User: The target is the long-chain-fatty-acid--CoA ligase FadD13 from Rhodobacterales.

Target sequence: MLPPCPAPFNLARYVLAAGAATPDKIALAVLGPSRAERWSYGRLTGAVRGVAAGLLAEGLAPGDRVLLRLGDTADFPLTFLGAIAAGLVPVPTSAQLTGPEMTRLAEALQPALTIAAPDIARPGGGPVLPVRALREMHALDPAPWHMGDPNRPGYIVFTSGTSGVARGVVHAHRAIWARRSMWQGW

Starting minibinder: SEDAAEAATRRRFPGLDFEVNPPPSSPLEISTELMLFLIANGRWDPNDDGVLTPEEMRELERRFVERLRQ

Predicted starting complex, target first:
Amino acid sequence: MLPPCPAPFNLARYVLAAGAATPDKIALAVLGPSRAERWSYGRLTGAVRGVAAGLLAEGLAPGDRVLLRLGDTADFPLTFLGAIAAGLVPVPTSAQLTGPEMTRLAEALQPALTIAAPDIARPGGGPVLPVRALREMHALDPAPWHMGDPNRPGYIVFTSGTSGVARGVVHAHRAIWARRSMWQGW
Amino acid sequence: SEDAAEAATRRRFPGLDFEVNPPPSSPLEISTELMLFLIANGRWDPNDDGVLTPEEMRELERRFVERLRQ
């Protein structure tokens, strides 16, 4: 029988927790054309909490949605986990969605900020942070983890190919902890 | 609870159709949860001798999807 999800809780703190004992172990690798970009737990956690601090300094508050228009680079996991660490709600999106599709999604979702890579279409309105500015946040002093109700929204994913009214899927902070038993034997 | 997360979501987005905490099913959800699983469990470099190759990642994703269906 599995214990209840710890409370208060933060999904990003949970997934990075192994780093306390193993800061030099590789937590994440992002494959480039010729080489893998490797992130130890120590480096990843520091950068994630720096991004959290930077996003809060942009005037964002816990519960705010942050729309992610990012490619297959380290920017995605850093932004995703950094937003969650700050108590924000990241919204990953398929890079293939067009500007008009993103505009319709953003009008319905009303995100507080969009974080965008230069070659990926962005919504027509609302505040946008270029990904280069996000990368500068890695070195900021770490924000505290936003510890709170495990049932609160953690992240939102919309289905691929959406146009107009989209169906969102909300994953609470506790969702990945709740599914931890399926990982046994891995 | 799932009811609490659903209530907060519905209050925040009354005009949107939301599903709360389903098993991941879209490719983006699956890749996101697999990423989180690999980080949480130290499995990006499982033997401390090299990170997972693209082929190994595809195999892990296939096995992950199989586990979600059980």

Every structure and binding effect discussed here is computed, not measured.

What does P23T+F37G+A40K do to the binder?

Model: It gives a predicted gain and becomes the incumbent. In the binder's second helix, K40 keeps alanine's contact with target V15 and also reaches Y14, plausibly through its long aliphatic stem. G37 gives up phenylalanine's packing against target W183 and W186, while T23, like the proline, only grazes target R179. Two polar links to target K25 also disappear. The added reach at position 40 may outweigh these losses, but no mutation is tested alone.

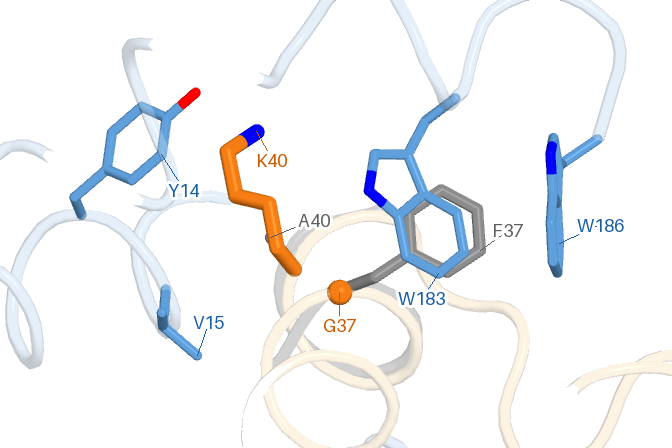
A40K and F37G near target Y14, V15, W183 and W186, with old side chains gray, new ones orange and target residues blue. The close-ups each come from a single predicted structure, whose polar contacts are dashed; the description keeps to bonds found in a majority of the models.

User: What about K40F+G50R+L52V+F64W on that incumbent?

Model: Predicted affinity is much lower, so the incumbent stays. Binder F40 adds target W183 to its neighbours, and W64 adds target R179. Loop positions 50 and 52 have little contact before or after. Elsewhere, packing against target I156 and H171 is lost. The larger rings may shift how the binder sits, though the contacts do not establish this.

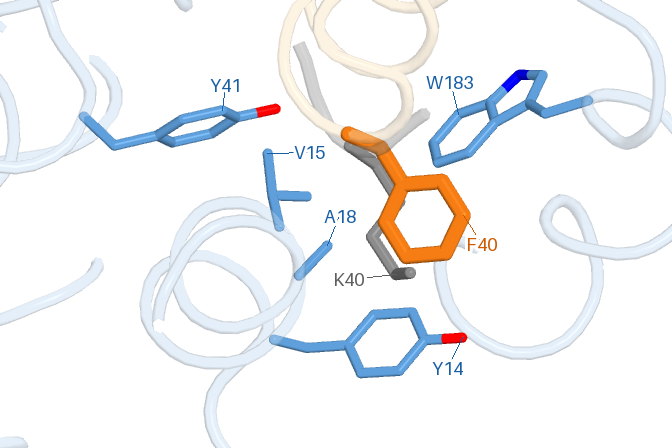
K40F among target Y14, V15, A18, Y41 and W183.

User: How does P22A+T23V+G37F fare?

Model: It underperforms badly in silico and is dropped. No reliable bound arrangement emerges, so only the old contacts offer clues. Binder P22 makes a backbone hydrogen bond to target R179, and proline's rigidity may hold that loop in shape. G37F restores the starting residue beside target W183, but its effect cannot be separated from the loop mutations.

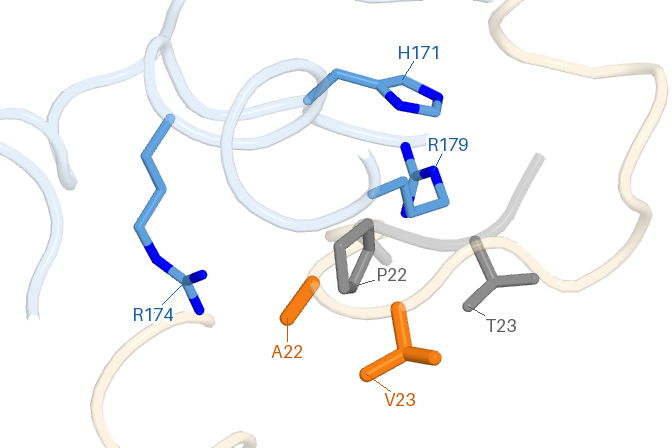
P22A and T23V overlaid on the earlier pose, near target H171, R174 and R179.

User: And L28F+E29W+I39T?

Model: This is a large predicted loss, and the mutant cannot be placed with confidence. In the incumbent's second helix, L28 rests against target P92, T93 and V157, E29 hydrogen-bonds to target H171, and I39 touches target V15. Two adjacent aromatics may overfill the site, while threonine offers less hydrophobic surface than isoleucine.

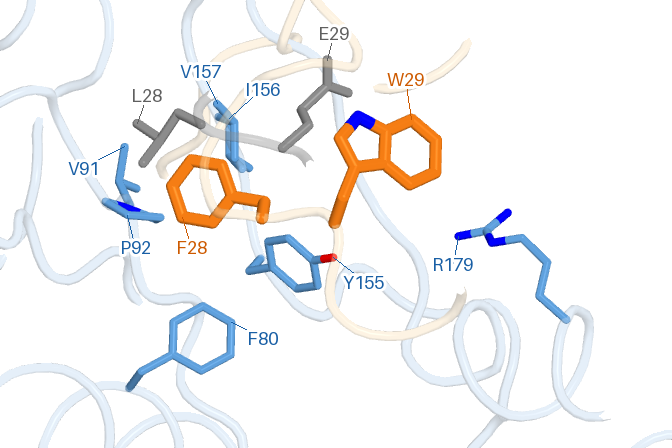
L28F and E29W overlaid on the earlier pose, near target F80, P92, Y155 and V157.

User: What happens with R12A+R43L+R67K?

Model: The modelled interface improves, and all three mutations carry forward. Binder R12 sits close to target R65, another positive charge; alanine removes that pairing and nestles against target P153. L43 trades a hydrogen bond to the backbone of target W186 for hydrophobic contact with both W183 and W186. K67 lies against target M182 in place of arginine's backbone hydrogen bonds. Reduced repulsion and better coverage of the tryptophans could both contribute.

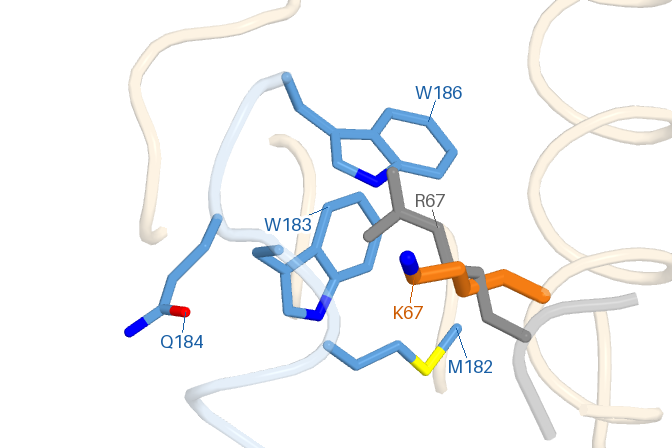
R67K beside target M182, W183, Q184 and W186.

User: What is predicted for F13T+N41V+F64W?

Model: It is predicted to be severely damaging, leaving the incumbent in place. Binder F13 occupies a patch formed by target R65, V89, P153 and I156, whereas the small, polar threonine touches only target L109. V41 exchanges contact with target W183 for a backbone hydrogen bond to target K25, and W64 again reaches target R179. Vacating the phenylalanine's patch is a plausible cause, although F64W may share responsibility.

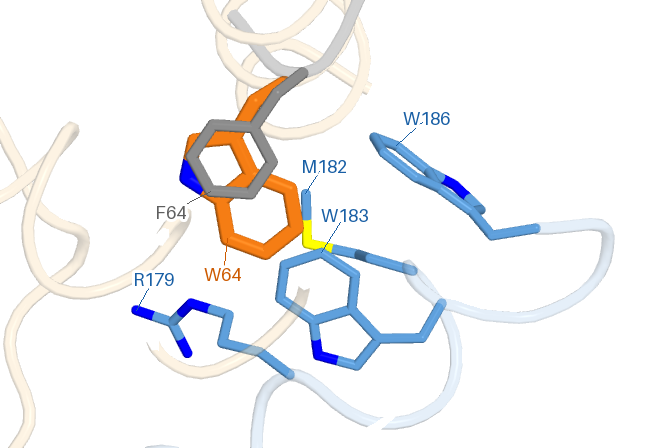
F64W beside target R179, M182, W183 and W186.

User: How about L28A+V51I+F64L?

Model: The combination is predicted to be tolerated, with essentially no change, and is not adopted. Binder A28 loses target P92 and T93 and only brushes V157. I51 keeps target A29 and swaps R38 for L31 and A36, while L64 retains target M182 and W183 but loses W186. Either the lost contacts are dispensable or the new ones compensate.

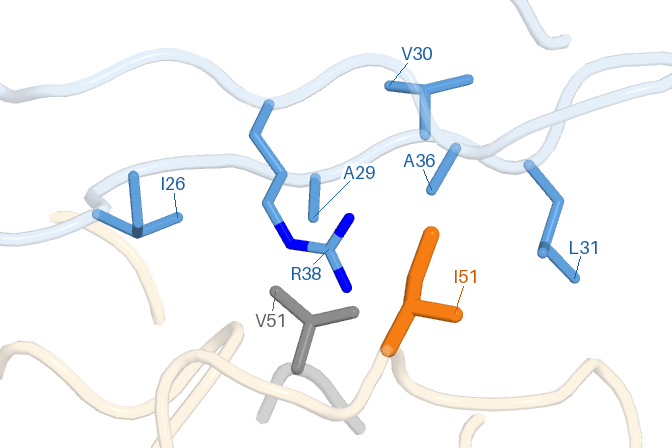
V51I among target I26, A29, L31, A36 and R38.

User: What does A12S+D45A+P54E+R63K do?

Model: Predicted affinity is lower, so the incumbent stands. Binder S12 still touches target P153, but the other mutations each give something up. A45 lacks the backbone hydrogen bond to target K25, E54 scarcely reaches target L31 where proline sat against it, and K63 loses the hydrogen bond to the backbone of target G185. These small losses may add up.

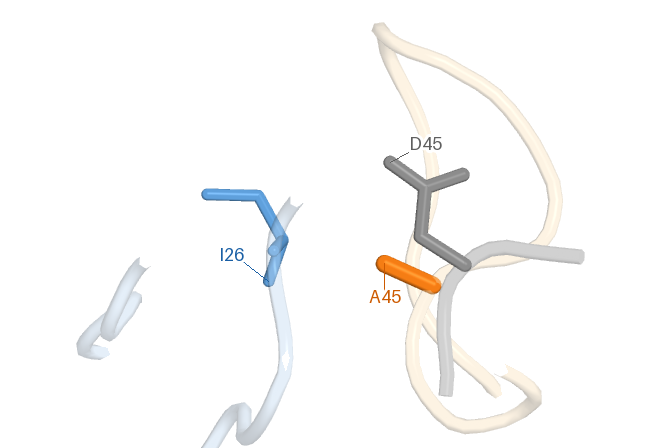
D45A next to target I26.

User: And F13I+G42F+L52I?

Model: A large predicted loss follows, with no dependable model of the complex. Isoleucine may be unable to span the surface that binder F13 covers around target V89 and I156. Binder G42 makes a backbone hydrogen bond to target Y41, which a rigid ring might disturb. Binder L52 hardly meets the target, so the contacts say little about it.

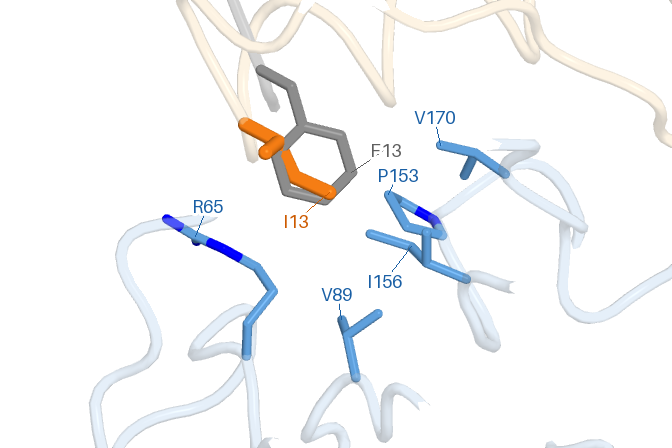
F13I among target R65, V89, P153, I156 and V170.

User: How does L38F+D45F+L68M compare?

Model: It strongly underperforms the incumbent in silico, and its placement is uncertain. Before mutation, binder L38 skims target W183, D45 contacts target K25 and I26, and L68 leans on target M182. Two added phenylalanines might disrupt the end of the second helix and the following loop, but that is conjecture.

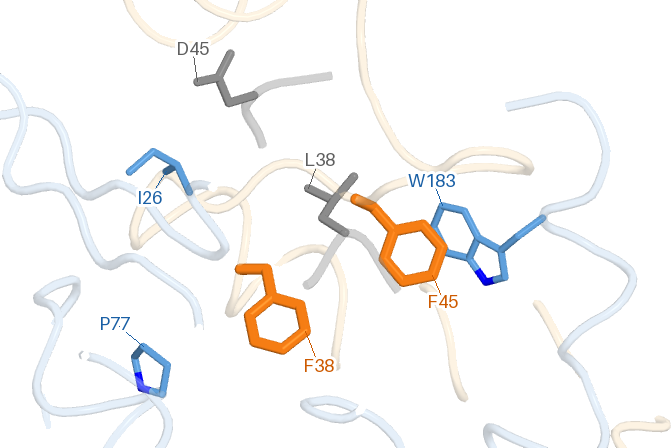
D45F and L38F overlaid on the earlier pose, near target I26, P77 and W183.

User: What about T9L+N21M+D45K+P54I?

Model: Predicted affinity falls sharply, and no convincing complex is found. In the incumbent, N21 pairs its backbone with target V170 and hydrogen-bonds to the backbone of target A172, a bond that methionine's side chain cannot supply. D45K would also put a positive charge near target K25. Either could matter, as could the altered side chains facing target V170 and L31.

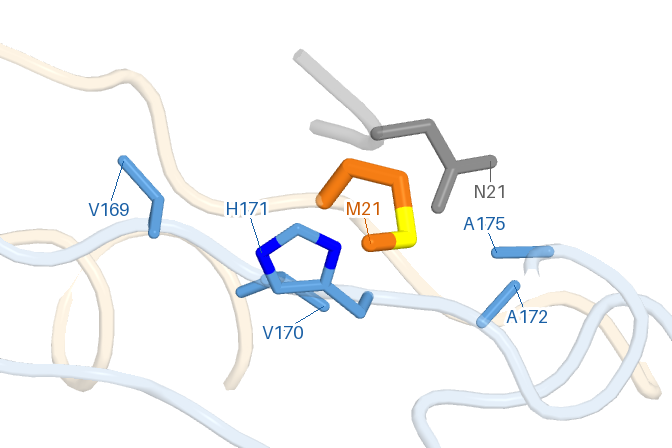
N21M overlaid on the earlier pose, near target V170, H171 and A172.

User: What comes of E29D+E33Y+L34Y?

Model: The modelled interface deteriorates greatly, and the mutant is set aside. The shorter binder D29 hydrogen-bonds to target H171 but loses the salt bridge to R167. Y33 replaces a salt bridge to target R179 with a bond to its backbone and spreads onto M182 and W183, while Y34 meets target W186. Binder N41 and L43 both lose target W183, suggesting that the tyrosines displace existing packing.

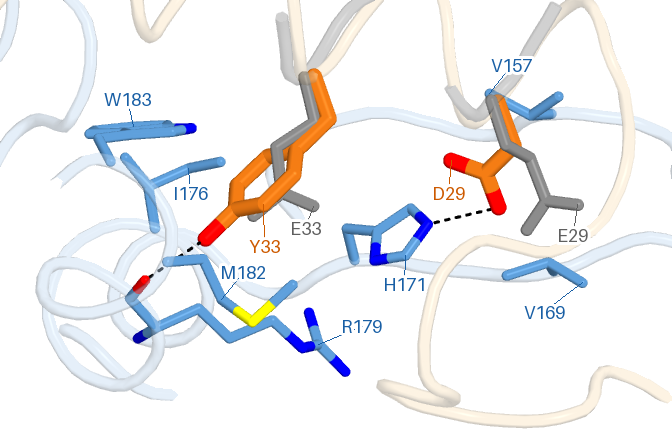
E33Y and E29D among target V157, H171, R179, M182 and W183.

User: And F13V+E19Q+R63L+K67V?

Model: This set is predicted to be highly damaging and is not kept. Binder V13, like threonine earlier, abandons the phenylalanine's patch for target L109, so hydrophobicity alone seems insufficient to hold that site. Q19 preserves backbone pairing with target V170 but loses the salt bridge to R167. L63 and V67 still touch target W186 and M182, respectively, although the bond to target G185 is gone.

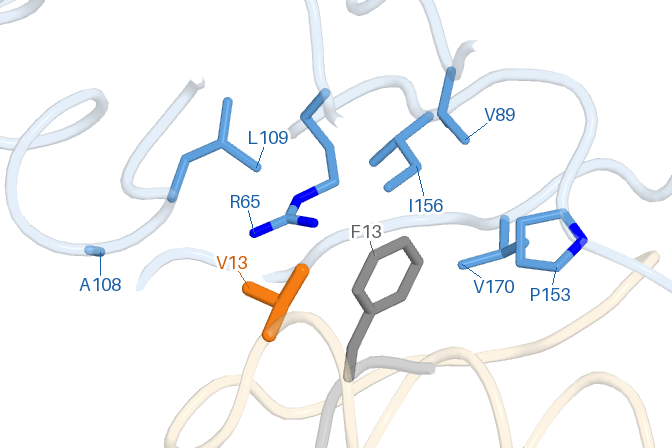
F13V near target R65, V89, L109, P153 and I156.

User: How does T9A+E33Q+G42R+R63E fare?

Model: It outperforms the incumbent in silico and replaces it. Binder Q33 gives up the salt bridge to target R179 and hydrogen-bonds to Y155 and H171, which suits an amide able to donate and accept. R42 stretches across target A18, T22, K25 and Y41, despite the like charge on K25. A9 loosens contact with target V170, and E63 stays against target W186. The new hydrogen bonds and broader packing are plausible contributors, but neither is isolated.

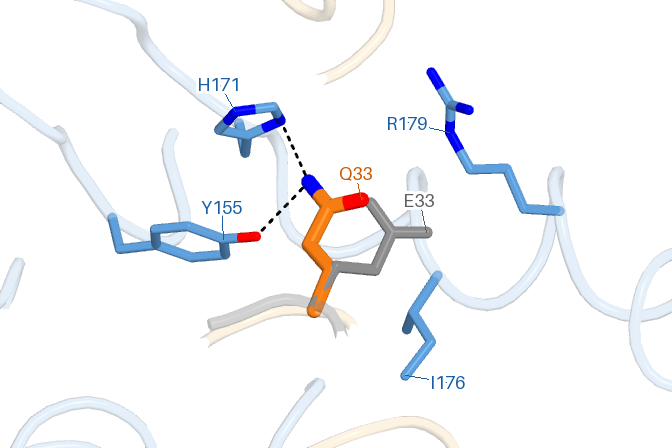
E33Q among target Y155, H171, I176 and R179.

User: What does A4I+N21S+F64N do from there?

Model: It brings a large predicted loss, with no trustworthy bound structure. Serine may be too short to reproduce the bond from binder N21 to target A172. N64 puts a small polar group where phenylalanine covers target M182, W183 and W186, a harsher change than the leucine tolerated earlier. I4 also adds bulk beside target N151.

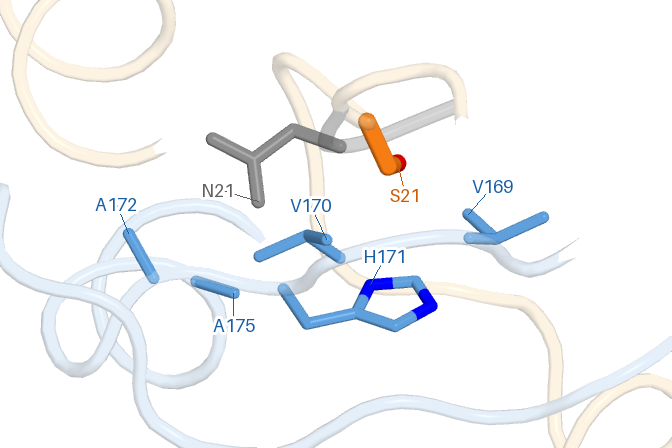
N21S near target V169, V170, H171 and A172.

User: What about N21D+K40I+R42G+W44F?

Model: The modelled interface deteriorates, so the incumbent is retained. Binder D21 keeps the hydrogen bonds to target V170 and A172. I40 and F44 keep their neighbours and add target I176 and A29, respectively. G42 regains its backbone bond to target Y41 but surrenders arginine's broad packing, and binder L38 and L43 lose target W183. Those losses may explain the result.

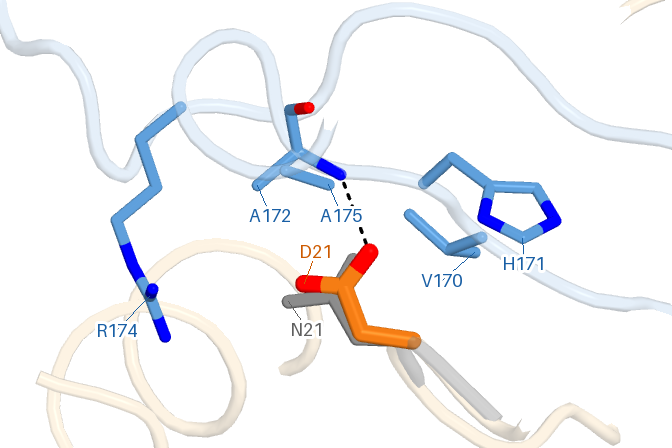
N21D near target V170, H171, A172 and R174.

User: And F13M+V20I+L28V+L43Y?

Model: Predicted affinity is far lower, and the mutant is discarded. Binder M13 keeps most of phenylalanine's neighbours but misses target V89. I20 sits more closely against target V170, and V28 swaps target T93 for S94. The clearest change is at binder position 43, where tyrosine makes no stable contact and leucine's hold on target W183 and W186 is lost. That may be costly, though its share is unresolved.

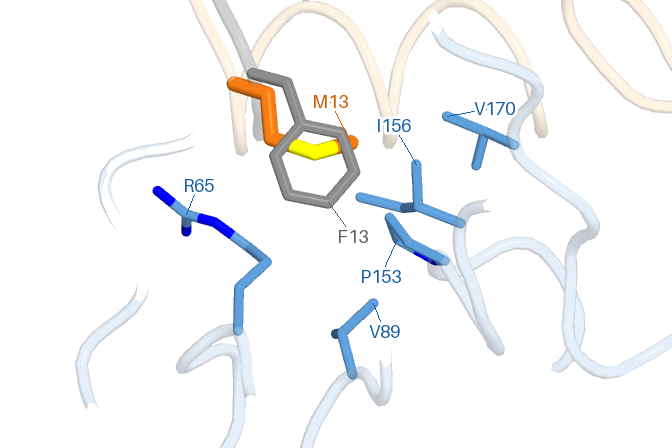
F13M among target R65, V89, P153, I156 and V170.

User: Which design is best overall, and what does this target want from a binder?

Model: The best is the incumbent carrying T9A+R12A+P23T+E33Q+F37G+A40K+G42R+R43L+R63E+R67K, a large predicted gain over the start.

Final sequence: SEDAAEAAARRAFPGLDFEVNPTPSSPLEISTQLMLGLIKNRLWDPNDDGVLTPEEMRELEREFVEKLRQ

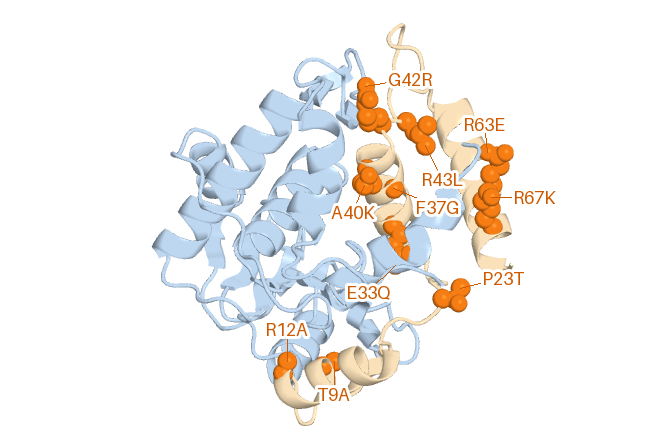
The whole final complex, with the target pale blue, the binder pale orange and side chains that differ from the start as orange spheres.

The predictions favor phenylalanine at binder position 13, covering the patch around target V89, P153 and I156, with a small uncharged residue at 12 near target R65. Binder E19 and N21 pair with the backbone of target G168 and V170 while their side chains bond to target R167 and A172.

In the binder's second helix, the favored pattern is polar E29 and Q33 facing target H171, with hydrophobic M35, L36 and I39 covering target F76, F80 and V15. Long side chains at binder positions 40 and 42 reach toward target Y14 and Y41. Binder L43 and F64 cover target W183 and W186, and leucine appears acceptable at 64.

The predictions disfavor mutants that shrink binder F13, lose the side-chain hydrogen bond at 21, put aromatics at 28, 29, 33 or 43, or place tryptophan or asparagine at 64. Because every mutation comes in a combination, these preferences for individual positions remain inferences.